User: The target is large ribosomal subunit protein uL24 from the Parcubacteria group.

Target sequence: MARMKLKLKKGDFVKVVSGKDKGKQAKILRTIPDSGKVVLEGLFLVKKIKRPKKAGEKAEIMNVSMPVFASKLMLICSSCGKASRSGYSLTDKEKTRVCRRCGNKI

Starting minibinder: GEEEEKRFIREMFREAAAEFRRAARLFSSEELRELAEEVLEAGERILERRGYEAGEAYYEERQDKYADILERIIAQ

In silico complex, binder last:
């Protein structure tokens, strides 16, 4: 699969704009650039079986956050707390990601 | 676009089927084995005929059914 460019980074806060958990917010735990997906903390949960270590132990069910396309998400600015599109500001030939609502660095 | 969303949904079907099969093997469950086959066959049919939103809704419903079956098996 072709690697995709992601605007989102590990640790970003995002709002889900479509699909399951629409309207909810979460932090990005990790990104998967090869497919353009991210994994969110506590959202898009599915059940997975955890194999018992020993014969005779009961299997356990665990919740796992499934990867979702970054296109289903909108960045939340840490300064103003609102969902916004990002932009860039050039300062002394440096490019930094900024909030288009408040102008602060994200 | 829509074709990227469909590819994502197919990947979700495949991953779900793999999980359902693993649990089916662990518990020797025909019900879980059938769930795995169904999500692949019916999921692709729904995706082709009704689009990616219908496919995503079907995926979510199948995951809910998996959770119900799994909890029943574990509780025994």
């Amino acid at each position: 699969m072709a690697r995709m460019k992601l605007k989102l980074k590990k640790g970003d806060f995002v709002k889900v704009v479509s699909g399951k958990d629409k309207g909810k917010q979460a932090k990005i735990l990790r990104t998967i650039p090869d497919s353009g997906k991210v994994v969110l903390e506590g959202l898009f949960l599915v059940k997975k079986i955890k194999r018992p270590k020993k014969a005779g132990e009961k299997a356990e069910i665990m919740n796992v956050s499934m990867p979702v396309f970054a296109s289903k998400l909108m960045l939340i600015c840490s300064s103003c707390g609102k969902a916004s599109r990002s932009g860039y500001s050039l300062t002394d030939k440096e490019k930094t990601r900024v909030c288009r609502r408040c102008g602060n660095k994200i | 676009g829509e074709e990227e969303e469909k590819r994502f949904i197919r990947e979700m079907f495949r991953e779900a089927a793999a999980e359902f099969r693993r649990a089916a093997r662990l518990f020797s469950s025909e019900e879980l084995r059938e769930l795995a086959e169904e999500v692949l066959e019916a999921g692709e049919r729904i995706l082709e005929r009704r689009g990616y939103e219908a496919g995503e809704a079907y995926y979510e419903e199948r995951q809910d059914k998996y959770a119900d079956i799994l909890e029943r098996i574990i509780a025994q």

All structures and outcomes here are model predictions, untested by experiment.

The first swap is Q63D, in the binder's third helix, where Q63 rests against the target's V46. Does it make a better or a worse binder?

Expert: A far worse one, by prediction, and the model can no longer place it reliably on the target. Aspartate is shorter and charged, so it probably covers the greasy valine poorly and is costly to shield from water. The starting design remains the parent sequence.

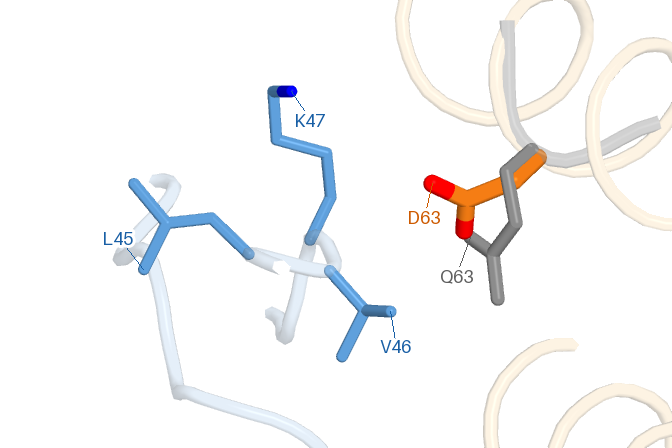
Q63D near target L45, V46 and K47, with the old side chain in gray, the new one in orange and target residues in blue. Throughout, dashed lines are the polar contacts of just the one model drawn; a bond that most other predictions lack is treated as absent in the text.

User: E60, also in the third helix, grazes the target's K20. Is E60V likely to hurt the interaction?

Expert: No, it probably stays the same. Valine brushes target K20 and M66, and such light contact seems to count for little. The parent keeps E60.

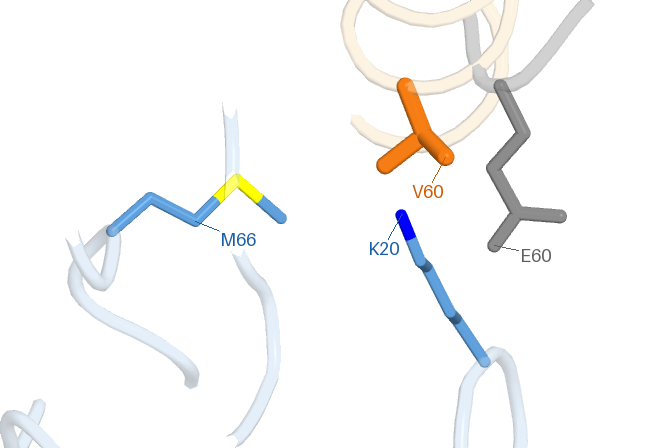
E60V beside target K20 and M66.

User: The binder's R49, in the second helix, has no lasting contact with the target. What is the expected outcome of R49E?

Expert: Probably unchanged binding. Glutamate makes no lasting contact either, which may be why even a charge reversal passes unnoticed. R49 stays.

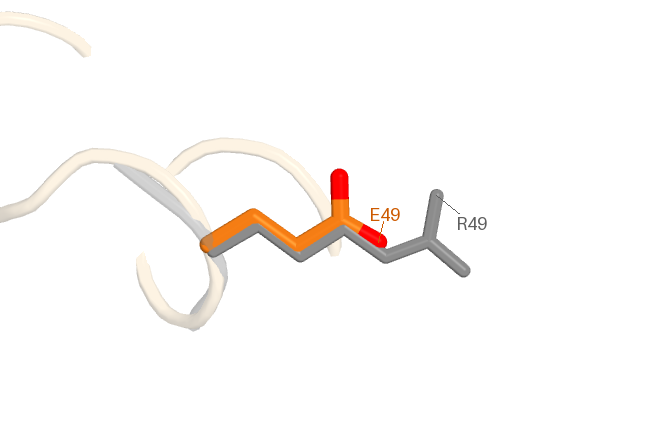
R49E, with no target residue close enough to draw.

User: L70 in the third helix leans on the target's I49. Is the binder better or worse with L70Y?

Expert: It is predicted to be much worse, with no dependable binding arrangement. Leucine suits a nonpolar neighbor like isoleucine, whereas tyrosine's rigid ring and hydroxyl may not fit the space. The parent keeps L70.

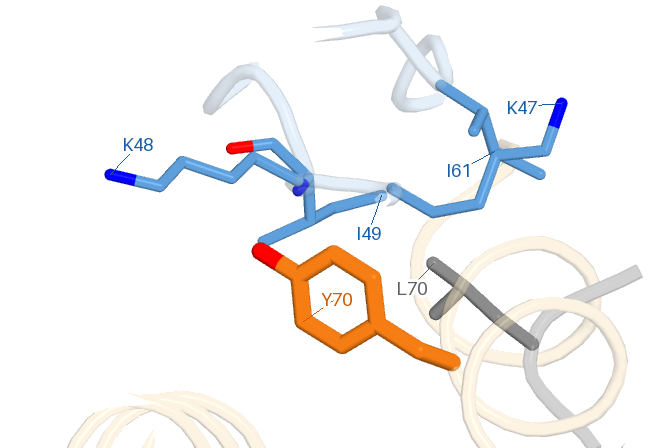
L70Y shown with target K47, K48, I49 and I61.

User: E11 in the first helix has no consistent partner on the target. Would E11D hurt?

Expert: No, predicted binding is about the same. Aspartate keeps the charge and also finds no consistent partner. The swap is not kept.

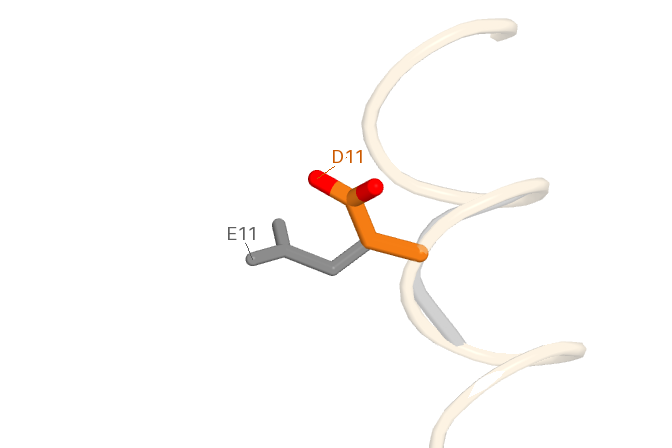
E11D, with no target residue near enough to show.

User: F27 in the first helix sits against target I49. What should I expect from F27L?

Expert: Probably improved binding. Leucine still meets I49, and the binder's R22 and A23 now touch it too, with R22 hydrogen bonding to its backbone, although L70 loses contact with it. The smaller side chain may let the first helix settle closer. F27L enters the parent sequence.

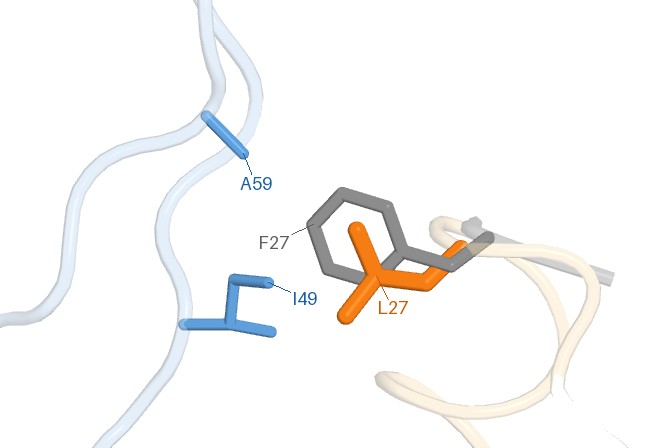
F27L next to target I49 and A59.

User: E56 in the third helix forms a salt bridge with target K72. Does E56K give a better or a worse binder?

Expert: A worse one, the prediction says. The bridge disappears and the lysine only skims target F44. A bridge from binder E11 to target K37 also goes, and fresh contacts from binder E5 and Y52 to target F69, and from binder F8 to K37, do not compensate. Putting a positive charge where K72 had an acidic partner is the likely problem. E56 stays.

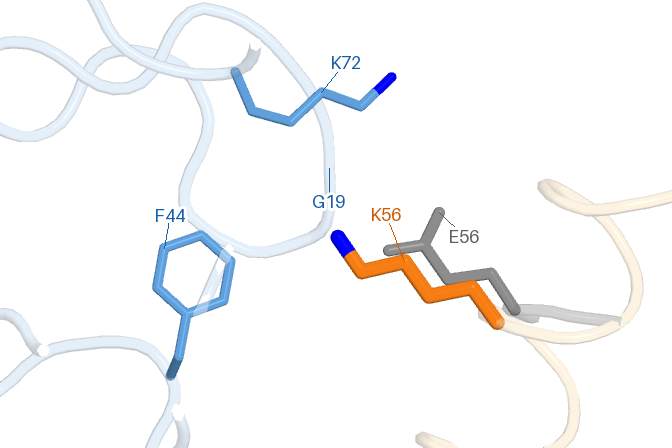
E56K with target G19, F44 and K72.

User: F8 in the first helix lies against target F69. Is F8Q likely to harm the interaction?

Expert: No, it is predicted to help. Glutamine still lies against F69, so the contacts do not explain the gain, though an aromatic ring is evidently not required here. F8Q is carried forward with F27L.

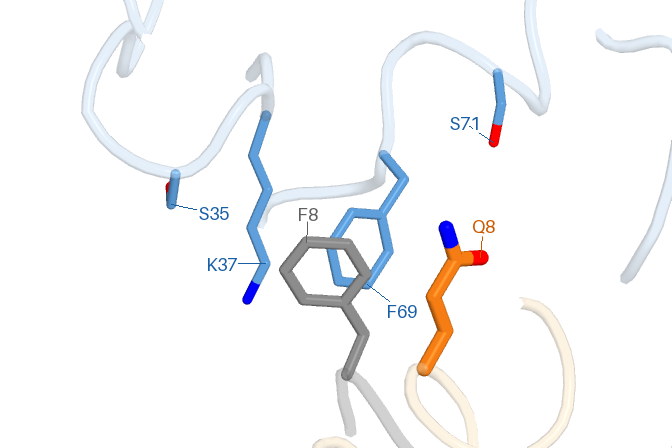
F8Q among target S35, K37, F69 and S71.

User: In this parent, the first helix's R25 makes no stable contact with the target. What is the expected result of R25K?

Expert: Binding is probably unchanged. Lysine preserves the positive charge and likewise stays unengaged. The parent keeps R25.

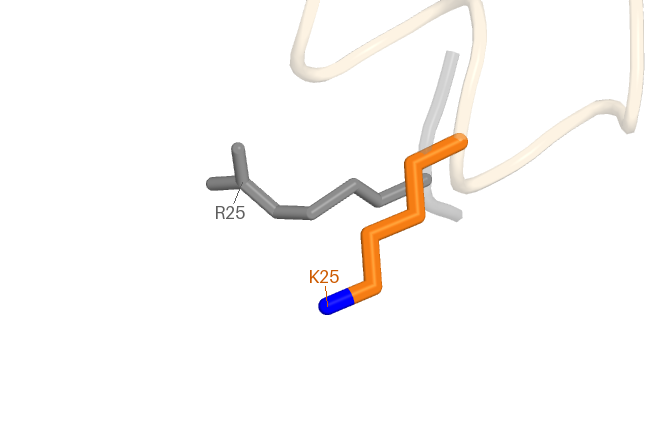
R25K, with no target residue within drawing range.

User: R22 in the first helix touches target I49 and hydrogen bonds to its backbone. Is R22E better or worse?

Expert: Neither, as predicted binding stays comparable. Glutamate trades those contacts for a salt bridge to target R51, and the binder shifts. Its Q8 now touches target S35 and hydrogen bonds to that backbone, and its E5 reaches target F69. Meanwhile, binder E11 and E15 lose their bridges to target K37, and binder E60 leaves target K20. Gains and losses seem to cancel, and the parent keeps R22.

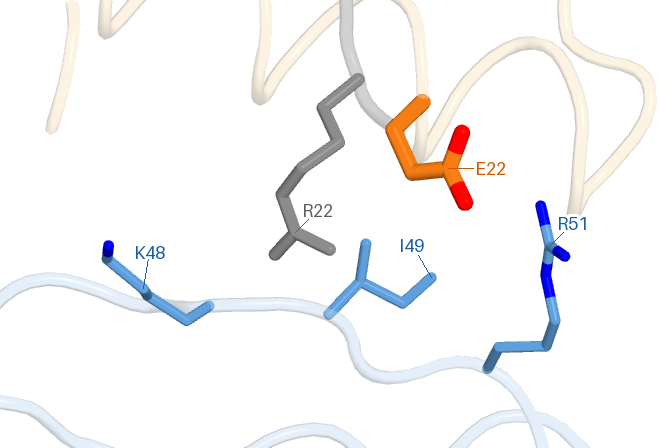
R22E beside target K48, I49 and R51.

User: Next is E5P+R22E+E56D+I74Q. In the first helix, E5 has no regular target contact and R22 holds target I49 as before. In the third, E56 bridges to target K72 and I74 touches target A59 and I61. Is this set likely to hurt?

Expert: No, it should actually help, according to the model. P5 lightly meets target F69, while E22 touches I49 and bridges to R51. D56 keeps the K72 bridge and adds contact with F69, and Q74 retains only I61. The binder shifts, its E11 and E15 again lose target K37, and its Q8 hydrogen bonds to both K37 and the backbone of target S35.

The acids suit their basic partners, but no single swap can take the credit, and R22E alone made no clear difference. All four join the parent sequence.

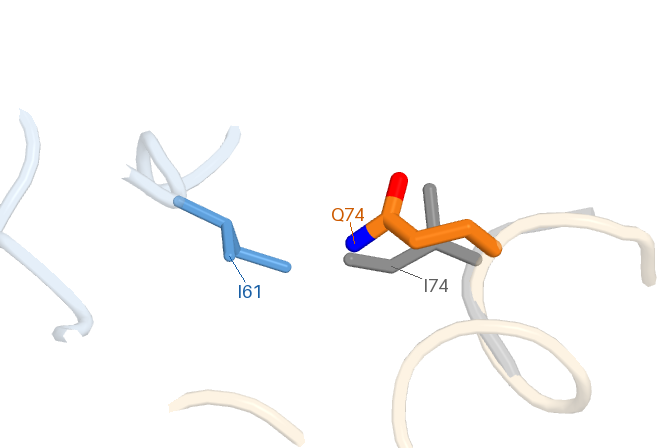
I74Q, one of this round's swaps, near target I61.

User: The binder's Y66, in the third helix, lies against target K47. What outcome is expected for Y66Q?

Expert: Probably diminished binding. Glutamine hardly reaches K47, and binder E19, E22 and L26 lose contacts with target I49. Binder L70 picks up I49 and E19 gains a bridge to target K48, apparently without making up the loss. The broad ring probably covers the lysine's hydrocarbon stem and steadies the surrounding interface. Y66 stays.

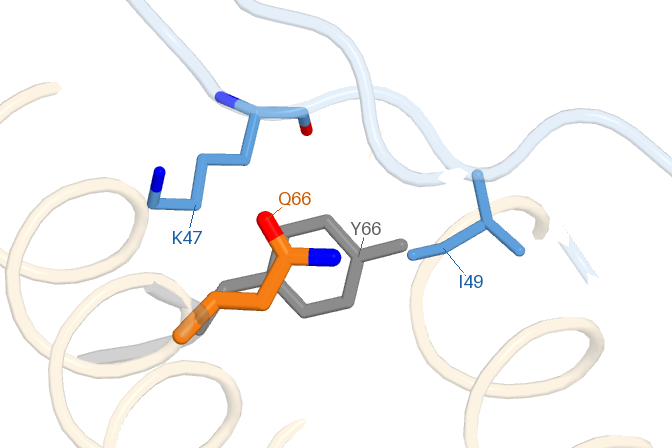
Y66Q with target K47 and I49.

User: E19 in the first helix contacts target K48 and hydrogen bonds to the backbone of target I49. Does E19W make the binder better or worse?

Expert: Far worse in the prediction, which no longer settles on a trustworthy complex. Tryptophan cannot accept a hydrogen bond as glutamate does, and its bulk may crowd this target strand. The parent keeps E19.

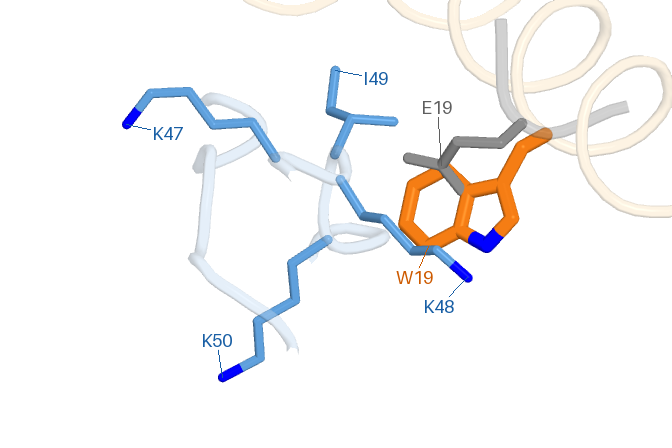
E19W shown with target K47, K48, I49 and K50.

User: The binder's E22 now touches target I49 and bridges to target R51. Would E22D damage the interaction?

Expert: No, it likely stays the same. The shorter aspartate loses the bridge and only grazes I49, which suggests the bridge contributes little. E22 remains in the parent.

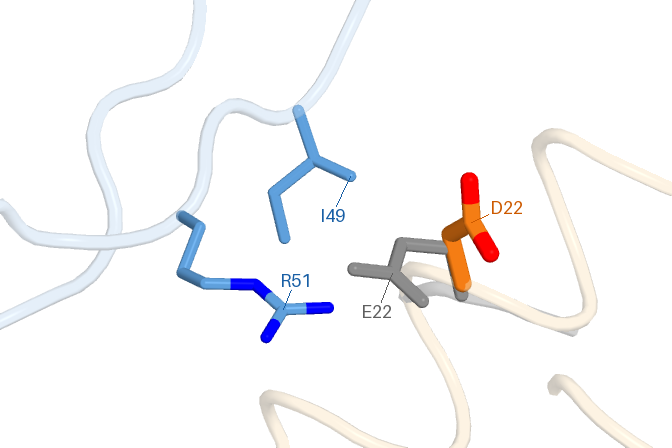
E22D near target I49 and R51.

User: Q8R+M12Y+R25N+L26M all fall in the first helix. Q8 touches target S35 and F69 and hydrogen bonds to K37 and the S35 backbone. M12 brushes target K37, R25 sits near the like-charged target R51, and L26 contacts target I49 and R51. What is the expected outcome?

Expert: Probably weaker binding. R8 keeps only F69, and N25 has no lasting contact. Y12 meets target M66, F69 and K72 and hydrogen bonds to the F69 backbone, while M26 spreads over target I49, K50, R51 and A59. Binder E22 loses I49.

Losing Q8's hydrogen bonds, or bringing arginine near K37, may outweigh the added contacts, but the four effects cannot be separated. None of these swaps is kept.

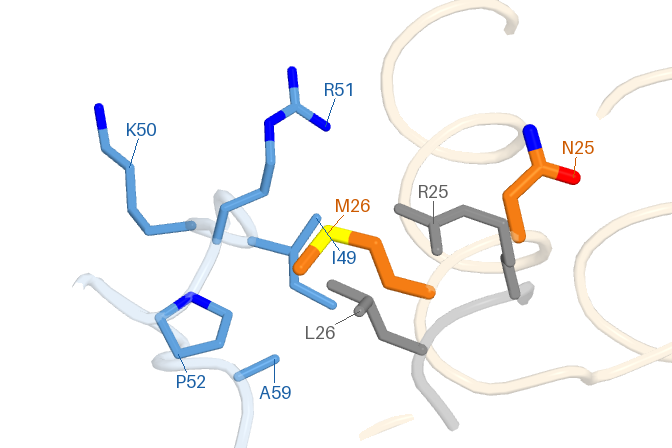
L26M and R25N with target I49, K50, R51, P52 and A59.

User: D64 in the third helix forms a salt bridge with target K20. Is the binder better or worse with D64L?

Expert: Neither, since it is predicted to be comparable. Leucine just brushes K20, and binder E60 trades contact with target M66 for target G19. The bridge seems dispensable, perhaps because water competes for both charges. The parent keeps D64.

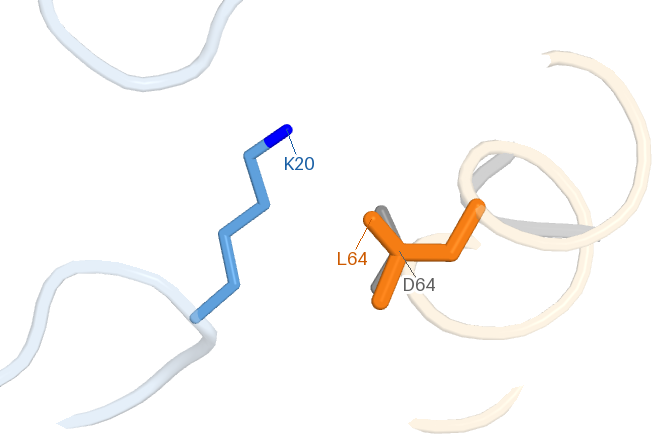
D64L beside target K20.

User: A23 in the first helix sits against target I49. Is A23Q likely to hurt?

Expert: Yes, it is predicted to hurt badly, leaving no credible placement on the target. Alanine's methyl group probably allows a close approach to I49 that the longer, polar glutamine blocks. A23 stays.

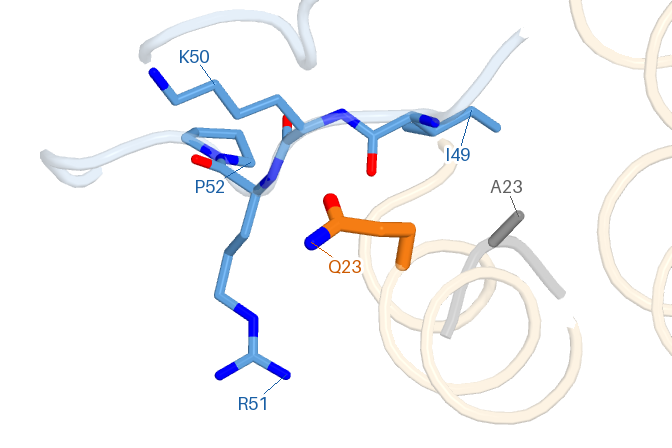
A23Q shown with target I49, K50, R51 and P52.

User: Which design is best overall, and what does this target want from a binder?

Expert: The best is the parent sequence carrying E5P+F8Q+R22E+F27L+E56D+I74Q. It is predicted to bind far better than the starting design, with a confidently modelled interface.

Final sequence: GEEEPKRQIREMFREAAAEFREAARLLSSEELRELAEEVLEAGERILERRGYEAGDAYYEERQDKYADILERIQAQ

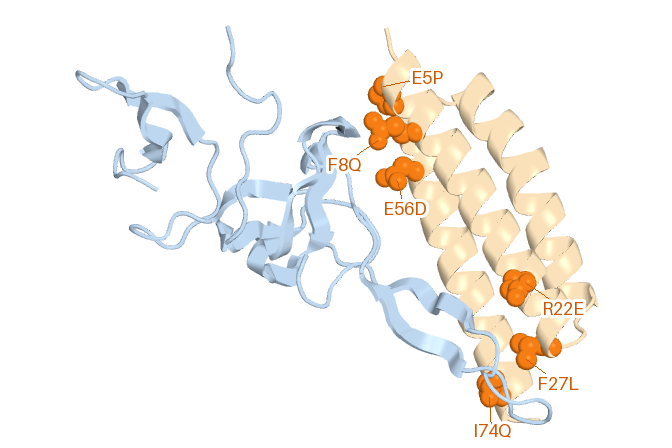
The whole final complex, with the target in pale blue, the binder in pale orange and side chains that differ from the start as orange spheres.

The predictions favor a close fit along the target strand from V46 to I49. Around I49, that means a tiny side chain at binder position 23 and leucine rather than phenylalanine at 27, with binder L26 alongside and E19 hydrogen bonding to the target backbone. From the third helix, they favor glutamine at 63 against target V46, an aromatic ring at 66 against target K47, and leucine at 70 against target K47 and I61.

Near target F69, they favor an acid at binder position 56 to pair with target K72, and glutamine at 8, which in the final design also hydrogen bonds to target S35 and K37. Binder positions 11, 22, 25, 49, 60 and 64 tolerate the single swaps tried, so a salt bridge does not always matter.

The changes to avoid are added bulk at binder positions 19, 23 and 70 and aspartate at 63, which bring the largest predicted losses, followed by a positive charge at 56 or removal of the ring at 66.